Designing a nanobody against the ribosome maturation factor RimM

RimM is a bacterial protein that helps the small ribosomal subunit mature. The sequence used here, from the Terrabacteria group, may cover only one domain. The site lies mostly on beta strands and mixes hydrophobic side chains with acidic and basic ones.

Target sequence: MTLIKIGKIVNTHGIKGELRLLSKFPYKDKVFINNMKIYINKKDEEIINTYRKHKNFDMITLKGYNNINEVLKYKGKYVYVEDSDITLEDNKYLDEELIGLNVIYENNNKGLITDIERYDKTVLFNIKNNDKNYLIPYNDNLIDKIDINNKKIYIKDIKGLFNN

Starting nanobody: QVQLQESGGGLVQPGGSLRLSCAASGSITIFNSMGWYRQAPGKQRELVAAITSSRAIYYADSVKGRFTISRDNAKNTVYLQMNSLKPEDTAVYYCTASDDEEDADYWGQGTQVTVSS

Predicted structure:
């Protein structure tokens, strides 16, 4: 069982137990759904009842909770989902599936993806090769293909992308 | 309590230069990444540049070759040298820093950069 972090409960909202989440998870429509089983702080199993977007926040309620006093204990806690409960379209991947892939550029291995940094819609791969580090943008225009089975991601031959 | 404070904004003519600085206070932590966003009126904010603690660097295409990001880890400070400024660079520039261990992102209050004749 692999738990995937999907957000952090940063506050409660109203008196009826709505939780305010801050989330960078890229596939919110696949996890913030009615009946999704979640783990708060990796241990407390709960089930999502409702979801709505509110400004920069993701707002959920939990089945069986109708009162702010019942959910205050969750303020400040991280929210997780089992990887097996996340269903993605073909050619979509979790960050956890991309970390560890070998980046192939101009037929050369540039290193491993060690981290993924998300700045709103900008996604950067942190790539490490020996003592070198790169931050490379990810978008459809830069990627030839992703081969999960062979642990490779192929980058288009774009001049100057890796700057040495 | 971590706080980010930008400085160095102002009014400059096209072709001019400005240097933005952003100092972090309230925590003695080396951030995984520091960077700069900008937001012009009526537009979505955009990431301009980012730099990791090991100095891997990203620039948005619109500023590549004109802007230079650097950081001083001992001072918890990130800099943005902006050269060959254009009216399109007019925006509020926000400093940001991320700490993966705390799963926390921090933002400054912003500094105005105006490029105008």
């Amino acid at each position: 069982m692999t738990l995937i972090k999907i957000g952090k409960i940063v506050n409660t909202h109203g008196i009826k137990g709505e939780l305010r989440l801050l989330s960078k998870f890229p596939y919110k429509d696949k996890v913030f759904i009615n009946n999704m089983k979640i783990y708060i702080n990796k241990k407390d199993e709960e089930i999502i009842n409702t979801y709505r977007k509110h400004k920069n926040f993701d707002m959920i309620t939990l089945k069986g909770y109708n009162n702010i006093n019942e959910v205050l204990k969750y303020k400040g806690k991280y929210v997780y989902v089992e990887d097996s409960d996340i269903t993605l379209e073909d050619n979509k991947y979790l960050d956890e599936e991309l970390i560890g892939l070998n980046v192939i550029y101009e037929n050369n291995n540039k290193g491993l993806i060690t981290d993924i940094e998300r700045y709103d819609k900008t996604v950067l791969f942190n790539i490490k090769n020996n003592d070198k580090n790169y931050l490379i943008p990810y978008n459809d225009n830069l990627i030839d293909k992703i081969d999960i089975n062979n642990k490779k991601i192929y980058i288009k031959d774009i001049k100057g992308l890796f700057n040495n | 309590q971590v706080q980010l404070q930008e400085s160095g904004g102002g009014l400059v003519q096209p072709g001019g230069s400005l240097r933005l600085s952003c100092a972090a206070s309230g925590s003695i932590t080396i951030f995984n990444s520091m960077g700069w966003y900008r937001q012009a009126p009526g537009k979505q904010r955009e990431l301009v540049a980012a730099i990791t603690s090991s100095r891997a660097i990203y620039y948005a295409d619109s500023v590549k070759g004109r802007f230079t990001i650097s950081r001083d880890n001992a001072k918890n400070t990130v800099y943005l040298q902006m050269n060959s400024l254009k009216p399109e660079d007019t925006a509020v520039y926000y400093c940001t820093a991320s700490d993966d261990e705390e799963d926390a992102d921090y933002w400054g209050q912003g500094t105005q950069v105006t490029v105008s004749s």

Residues are numbered sequentially along each chain, without an antibody numbering scheme. Binding was never measured; every structure and outcome here is a computed prediction.

At the start, the binder's CDR2 loop lies over the target's Leu124, Leu135 and Pro137, and its framework meets target Tyr119 and Asp120. CDR1 reaches target Glu117, while the acidic CDR3 pairs with target Lys5 and Lys24. Each round alters the current lead, the best design so far, and is judged against it.

Round 1 makes S54G+I57F in CDR2. Binder Ser54 hydrogen-bonds to the target's Asn133, and Ile57 only grazes target Leu135. Predicted affinity rises, and both substitutions are carried forward. Gly54 keeps a hydrogen bond to Asn133 through the backbone, while Phe57 rests against target Asn164. The ring may add useful surface, but neither substitution can be credited alone.

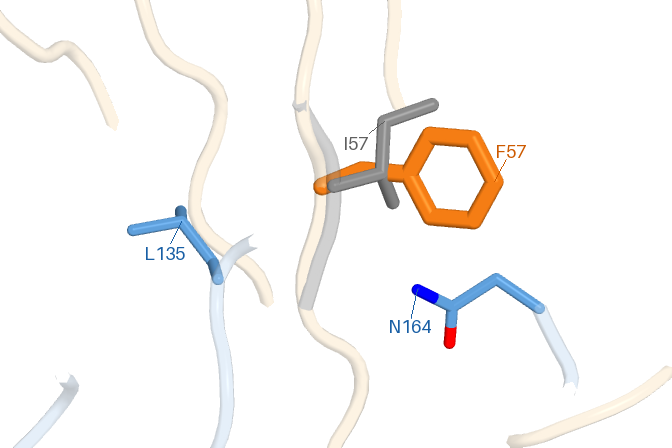
I57F near target Leu135 and Asn164, with the old side chain in gray, the new one in orange and target residues in blue. Here and below, any dashes link polar atoms that lie close in one sampled model; a bond that most other predictions lack is treated as absent in the text.

Round 2 tries S98R in CDR3, where the serine has no stable contact with the target. Predicted affinity rises, so Arg98 joins the current lead. It lies against the target's Glu117 and forms a salt bridge with it. That charge pairing probably outweighs both the nearby positive charge of target Lys24 and the loss of binder Gly54's hydrogen bond.

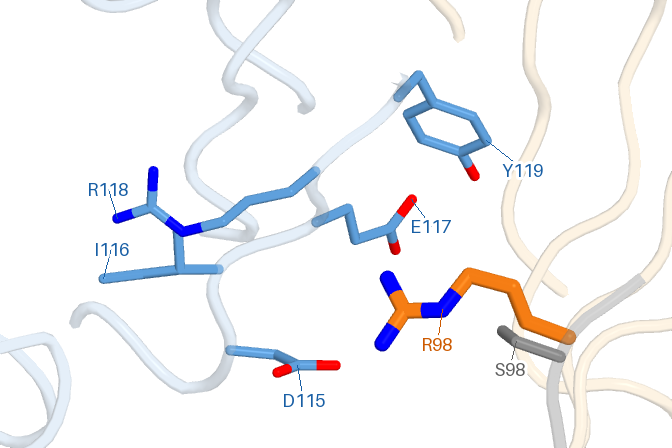
S98R beside the target stretch from Asp115 to Tyr119.

Round 3 makes T52D, replacing a CDR2 threonine that sits against the target's Leu135. Predicted affinity falls sharply, and the current lead stays. The variant has no reliably predicted position on the target, so its contacts cannot be read. Plausibly, a carboxylate is costly to bury against leucine, especially near the target's acidic Glu117.

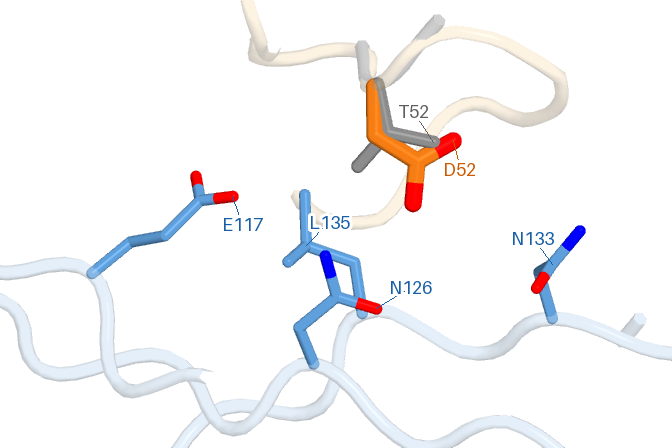
T52D laid onto the earlier design's pose, with target Glu117, Asn126, Asn133 and Leu135.

Round 4 combines A50V+D103Y. In CDR2, Ala50 just reaches the target's Tyr119, Leu124 and Leu135. In CDR3, Asp103 forms a salt bridge with target Lys5 and both touches and hydrogen-bonds to target Tyr78. The pair raises predicted affinity and is kept. Val50 now packs against the residues alanine only skimmed. Tyr103 spreads across target Lys5, Gly7, Lys8, Leu22, Lys24 and Tyr78, and hydrogen-bonds to the Lys24 backbone. Better packing at either position, or both, seems to repay the lost salt bridge.

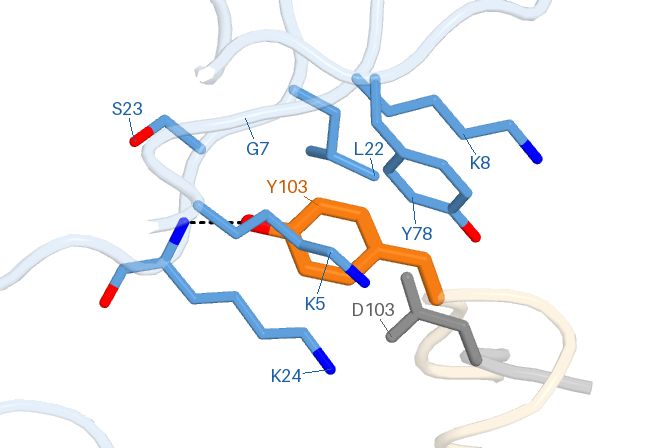
D103Y among target Lys5, Gly7, Lys8, Leu22, Lys24 and Tyr78.

Round 5 tests G54S+F57L. Binder Gly54 by now only brushes the target's Asn133, while Phe57 leans on target Asn164. Predicted affinity is essentially unchanged, and the current lead is retained. Ser54 also brushes Asn133, Leu57 lightly touches target Leu135 and Asn164, and binder Tyr58 loses contact with target Thr122. The ring at position 57 appears dispensable in this setting.

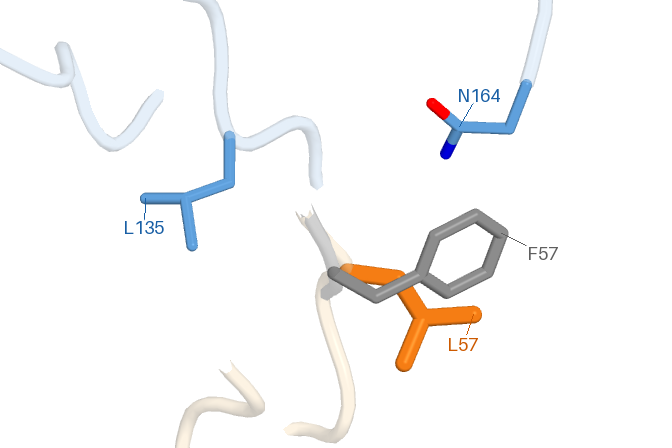
F57L with target Leu135 and Asn164.

Round 6 makes V50L+Y58L in CDR2. Val50 contacts the target's Tyr119, Leu124 and Leu135, and Tyr58 covers target Thr122, Leu124, Leu135 and Pro137. There is a large fall in predicted affinity, and neither substitution is kept. No dependable binding arrangement emerges. Leucine might crowd position 50 or poorly replace the flat ring at 58, but the two effects cannot be separated.

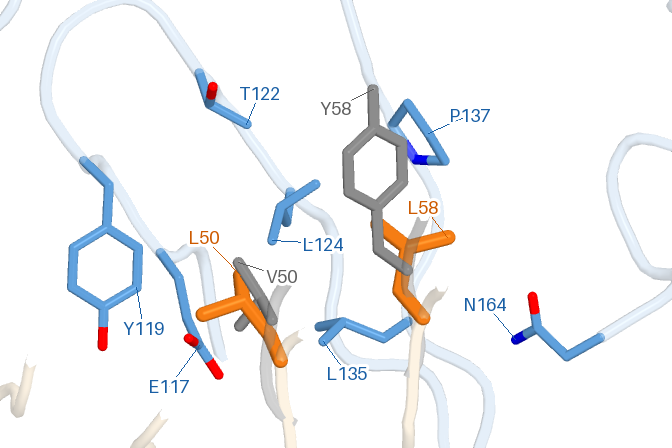
V50L+Y58L with target Tyr119, Thr122, Leu124, Leu135 and Pro137.

Round 7 introduces Y58K+Y103M. Binder Tyr58 covers the target patch around Leu124, and binder Tyr103 spans the surface formed by target Lys5, Lys24, Tyr78 and their neighbours. Predicted affinity falls steeply, so both tyrosines stay. Lys58 retains only target Leu135 and Pro137, and Met103 only target Lys5, Gly7 and Tyr78. The binder shifts, losing framework packing on target Tyr119 and Asp120. Flexible chains probably cover these surfaces less well than rings do.

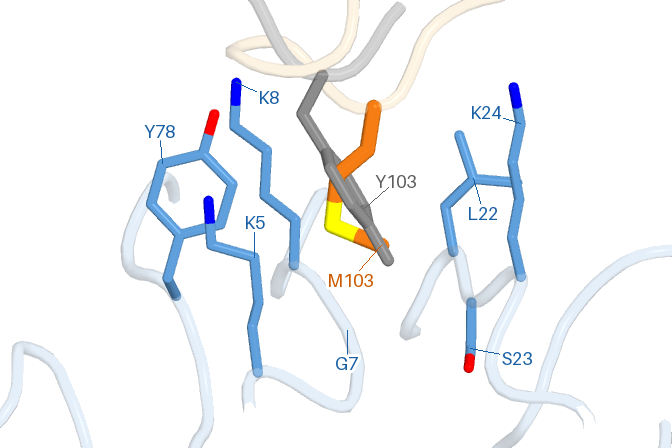
Y103M with target Lys5, Gly7, Lys8, Leu22, Lys24 and Tyr78.

Round 8 pairs V50A+D100S. Binder Val50 sits against the target's Tyr119, Leu124 and Leu135, while Asp100 in CDR3 lies near the similarly charged target Asp115. Predicted affinity falls, and the pair is dropped. Ala50 holds only Tyr119, Ser100 makes no lasting contact, and binder Tyr103 loses target Lys8. Any relief of charge repulsion seems too small to offset the lost packing.

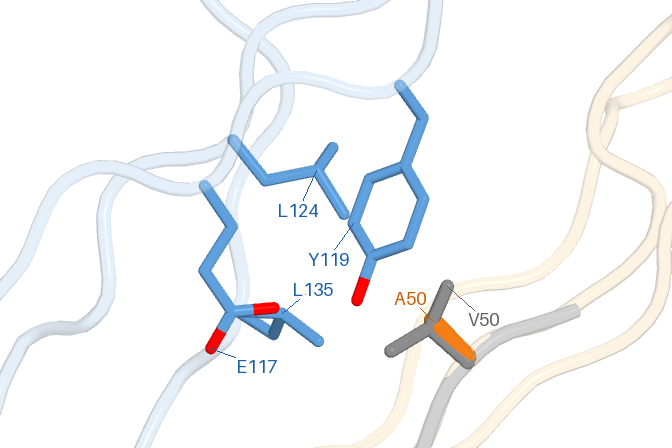
V50A with target Glu117, Tyr119, Leu124 and Leu135.

Round 9 tries S33P+G54E. Ser33 in CDR1 hydrogen-bonds to the target's Glu117, and binder Gly54 skims target Asn133. The result is a fall in predicted affinity, leaving the current lead in place. Pro33 touches Glu117 but cannot donate a hydrogen bond, Glu54 gains a salt bridge to target Lys128, and binder Tyr103 stops packing against target Lys24. The new charge pair apparently does not cover the losses.

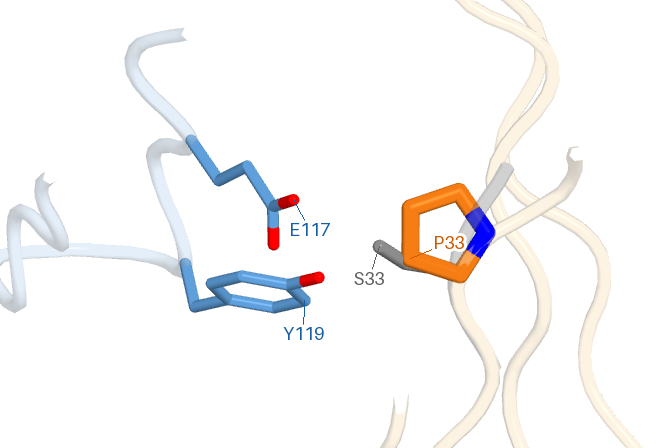
S33P with target Glu117 and Tyr119.

Round 10 makes S33T+D100E, changing the serine that bonds to target Glu117 and the aspartate near target Asp115. Predicted affinity falls a long way, and both are discarded. Thr33 only grazes target Glu117 and Tyr119, and Glu100 finds no steady partner. The binder moves, shedding packing contacts with target Asp120, Leu124 and Tyr134. Threonine's extra methyl may disturb the hydrogen bond, though the longer glutamate could also contribute.

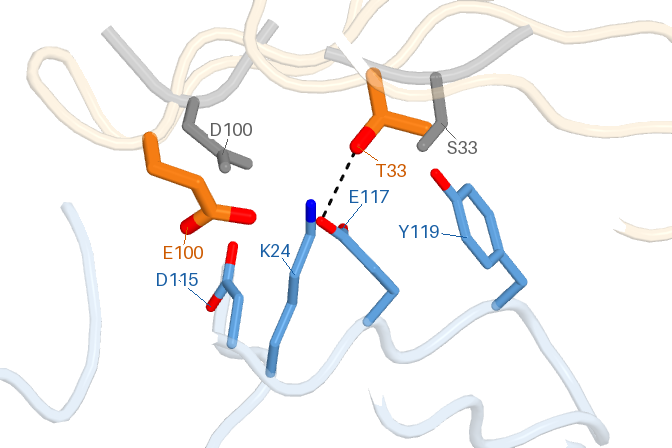
S33T+D100E with target Lys24, Asp115, Glu117 and Tyr119.

Round 11, Y58F, removes the hydroxyl from the ring lying on the target's Thr122, Leu124, Leu135 and Pro137. Predicted affinity holds about level, and the current lead keeps tyrosine. Phe58 makes the same contacts. Because this substitution comes alone, it is good evidence that the ring does the work and the hydroxyl adds little.

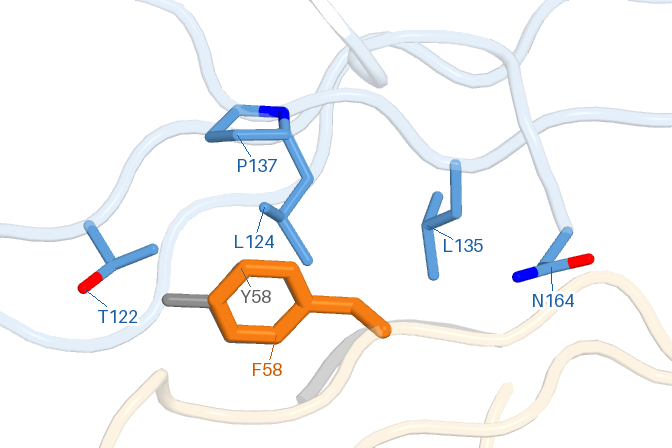
Y58F over target Thr122, Leu124, Leu135 and Pro137.

Round 12 tests A56T at a CDR2 alanine touching the target's Asn133 and Tyr134. There is no appreciable change in predicted affinity, so alanine stays. Thr56 additionally reaches target Leu135, but binder Thr52 loses that residue and binder Tyr58 loses target Thr122. The gain and losses may simply cancel.

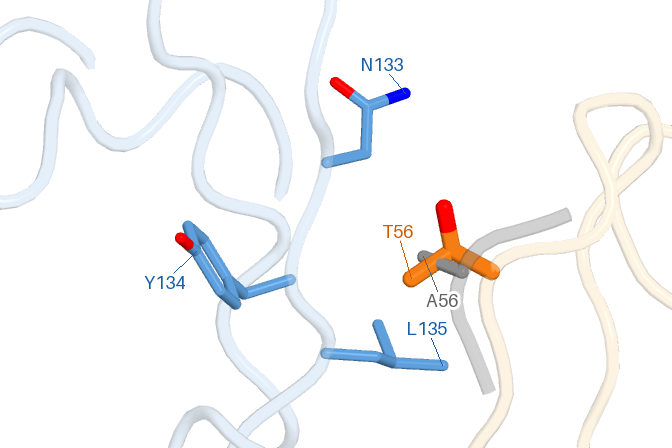
A56T with target Asn133, Tyr134 and Leu135.

Round 13 combines T52I+F57Y. Binder Thr52 rests on the target's Leu135, and Phe57 on target Asn164. Predicted affinity falls heavily, and the current lead stands. Ile52 contacts target Glu117 and Leu135, while Tyr57 leaves Asn164 and only skims Leu135. New hydrogen bonds form to target Glu117, Arg118 and Tyr119, but binder Arg98 loses its packing on Glu117 and a salt bridge it had with target Asp115. Binder Ala56 also loses target Tyr134. This rearrangement may cost more than the added bonds return.

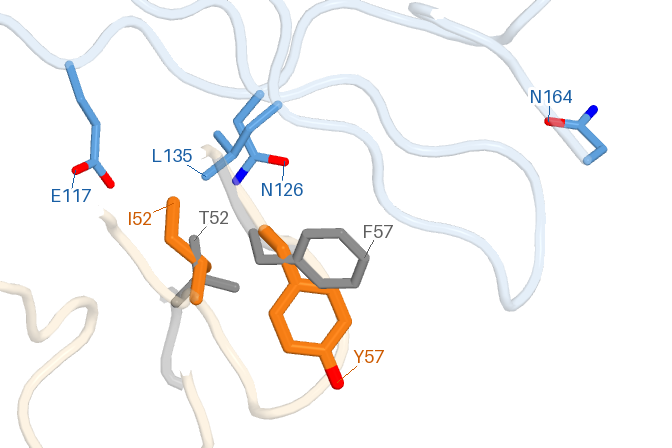
T52I+F57Y with target Glu117, Asn126, Leu135 and Asn164.

Round 14 makes Y58T+D105G. Binder Tyr58 lies across target Thr122, Leu124, Leu135 and Pro137, and Asp105 in CDR3 forms a salt bridge with target Lys24. A steep fall in predicted affinity rules the pair out. Thr58 reaches only the leucines, and Gly105 has no stable contact. Framework contacts rearrange, and binder Tyr103 loses its hydrogen bond to Lys24. Removing the ring, the charge pair or both likely explains the result.

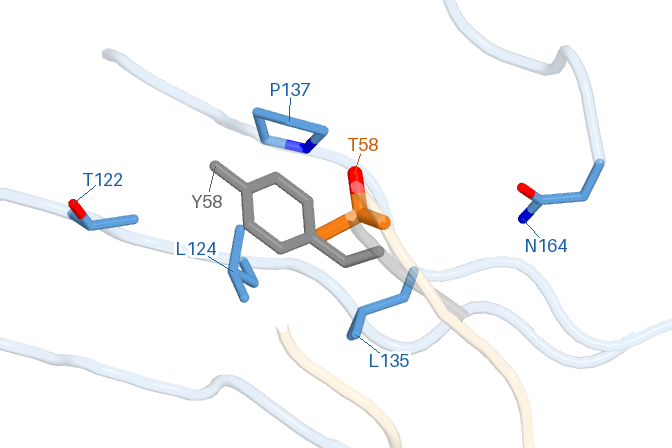
Y58T with target Thr122, Leu124, Leu135 and Pro137.

Round 15 tries R98P+A104V in CDR3. Arg98 bridges to the target's Asp115 and Glu117, while Ala104 scarcely meets target Lys24. Predicted affinity falls sharply, and neither is adopted. The binder takes a different pose, with Pro98 against target Glu117 and Tyr119 and Val104 making no consistent contact. Proline removes the positive charge and restricts the backbone, either of which could unseat the loop.

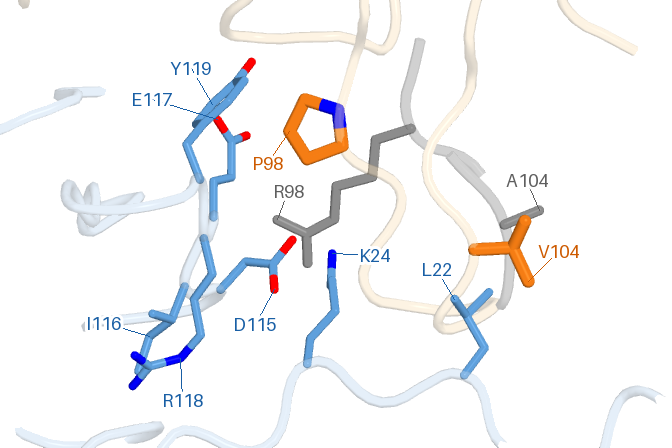
R98P+A104V with target Leu22, Lys24, Asp115, Glu117 and Tyr119.

Round 16 introduces G54A+Y103G. Binder Gly54 lightly touches target Asn133, and Tyr103 covers the lysine-rich surface beside target Tyr78. Predicted affinity falls, so the current lead continues. Ala54 packs against Asn133 and binder Glu102 gains a backbone hydrogen bond to Tyr78, but Gly103 keeps only a faint contact with Tyr78. The missing aromatic surface is the likeliest cause.

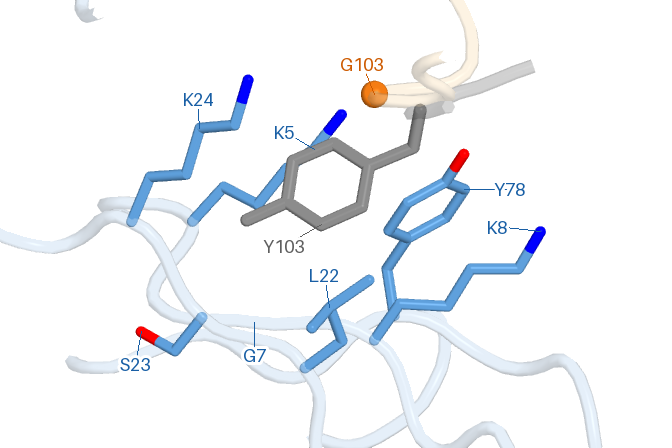
Y103G with target Lys5, Gly7, Lys8, Leu22, Lys24 and Tyr78.

Round 17 pairs T52L+E101Q. Binder Thr52 contacts the target's Leu135, and Glu101 in CDR3 grazes target Tyr78. Predicted affinity falls here too, and the variant is set aside. Both new residues keep those contacts. Elsewhere, binder Ser33 switches its hydrogen bond from target Glu117 to Tyr119, binder Arg98 gains contacts with target Arg118 and Tyr119, and binder Val50 and Ala56 lose target Leu124 and Tyr134, respectively. As with isoleucine, extra bulk at position 52 may displace its neighbours.

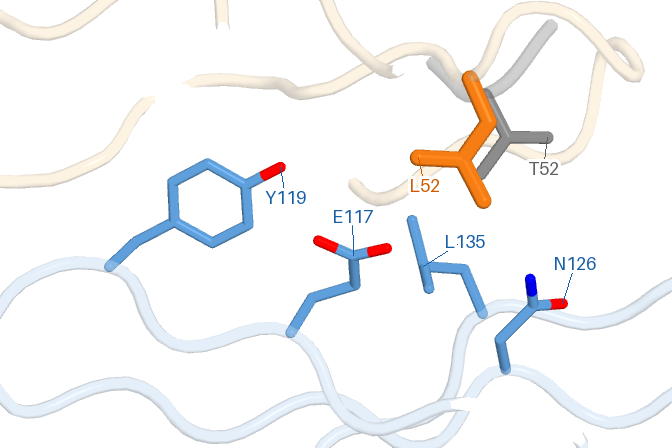
T52L with target Glu117, Tyr119, Asn126 and Leu135.

The best design overall is the one from round 4, carrying A50V+S54G+I57F+S98R+D103Y. Its predicted affinity is far above that of the starting nanobody, and its interface is modelled with confidence.

Final nanobody: QVQLQESGGGLVQPGGSLRLSCAASGSITIFNSMGWYRQAPGKQRELVAVITSGRAFYYADSVKGRFTISRDNAKNTVYLQMNSLKPEDTAVYYCTARDDEEYADYWGQGTQVTVSS

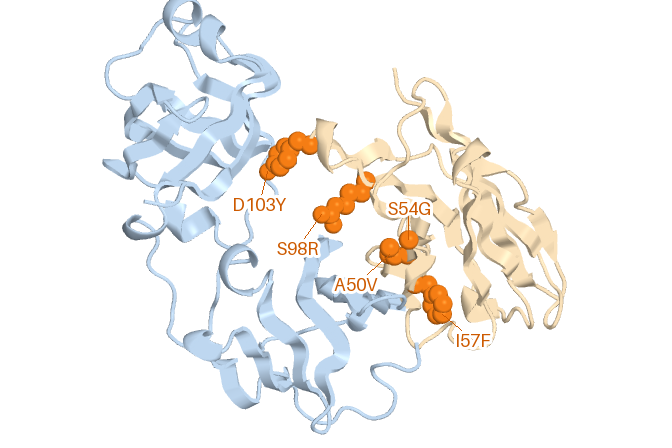
The final complex, with the target in pale blue, the binder in pale orange and side chains that differ from the start as orange spheres.

The predictions favor a binder that serves three parts of this site. The target's hydrophobic patch around Leu124 and Leu135 suits an aromatic ring at binder position 58, either tyrosine or phenylalanine, with valine at 50 and threonine at 52. The target's acidic Asp115 and Glu117 suit arginine at binder position 98, the only gain traced to a single substitution, supported by a small hydrogen-bond donor, serine, at 33. The surface around target Lys5, Lys24 and Tyr78 suits a broad tyrosine at binder position 103, with aspartate at 105 to pair with Lys24. The binder's framework Tyr37, Arg45 and Leu47 also meet the target around Tyr119 and Asp120, but are never varied.

Binder positions 54, 56 and 57 tolerate some modest changes. The predictions disfavor aspartate at 52 and, on the weaker evidence of paired substitutions, greater bulk at 52, loss of the ring at 58 or 103, and replacement of Ser33, Val50 or Arg98. They favor keeping this packing and charge pairing intact over adding polar contacts at their expense.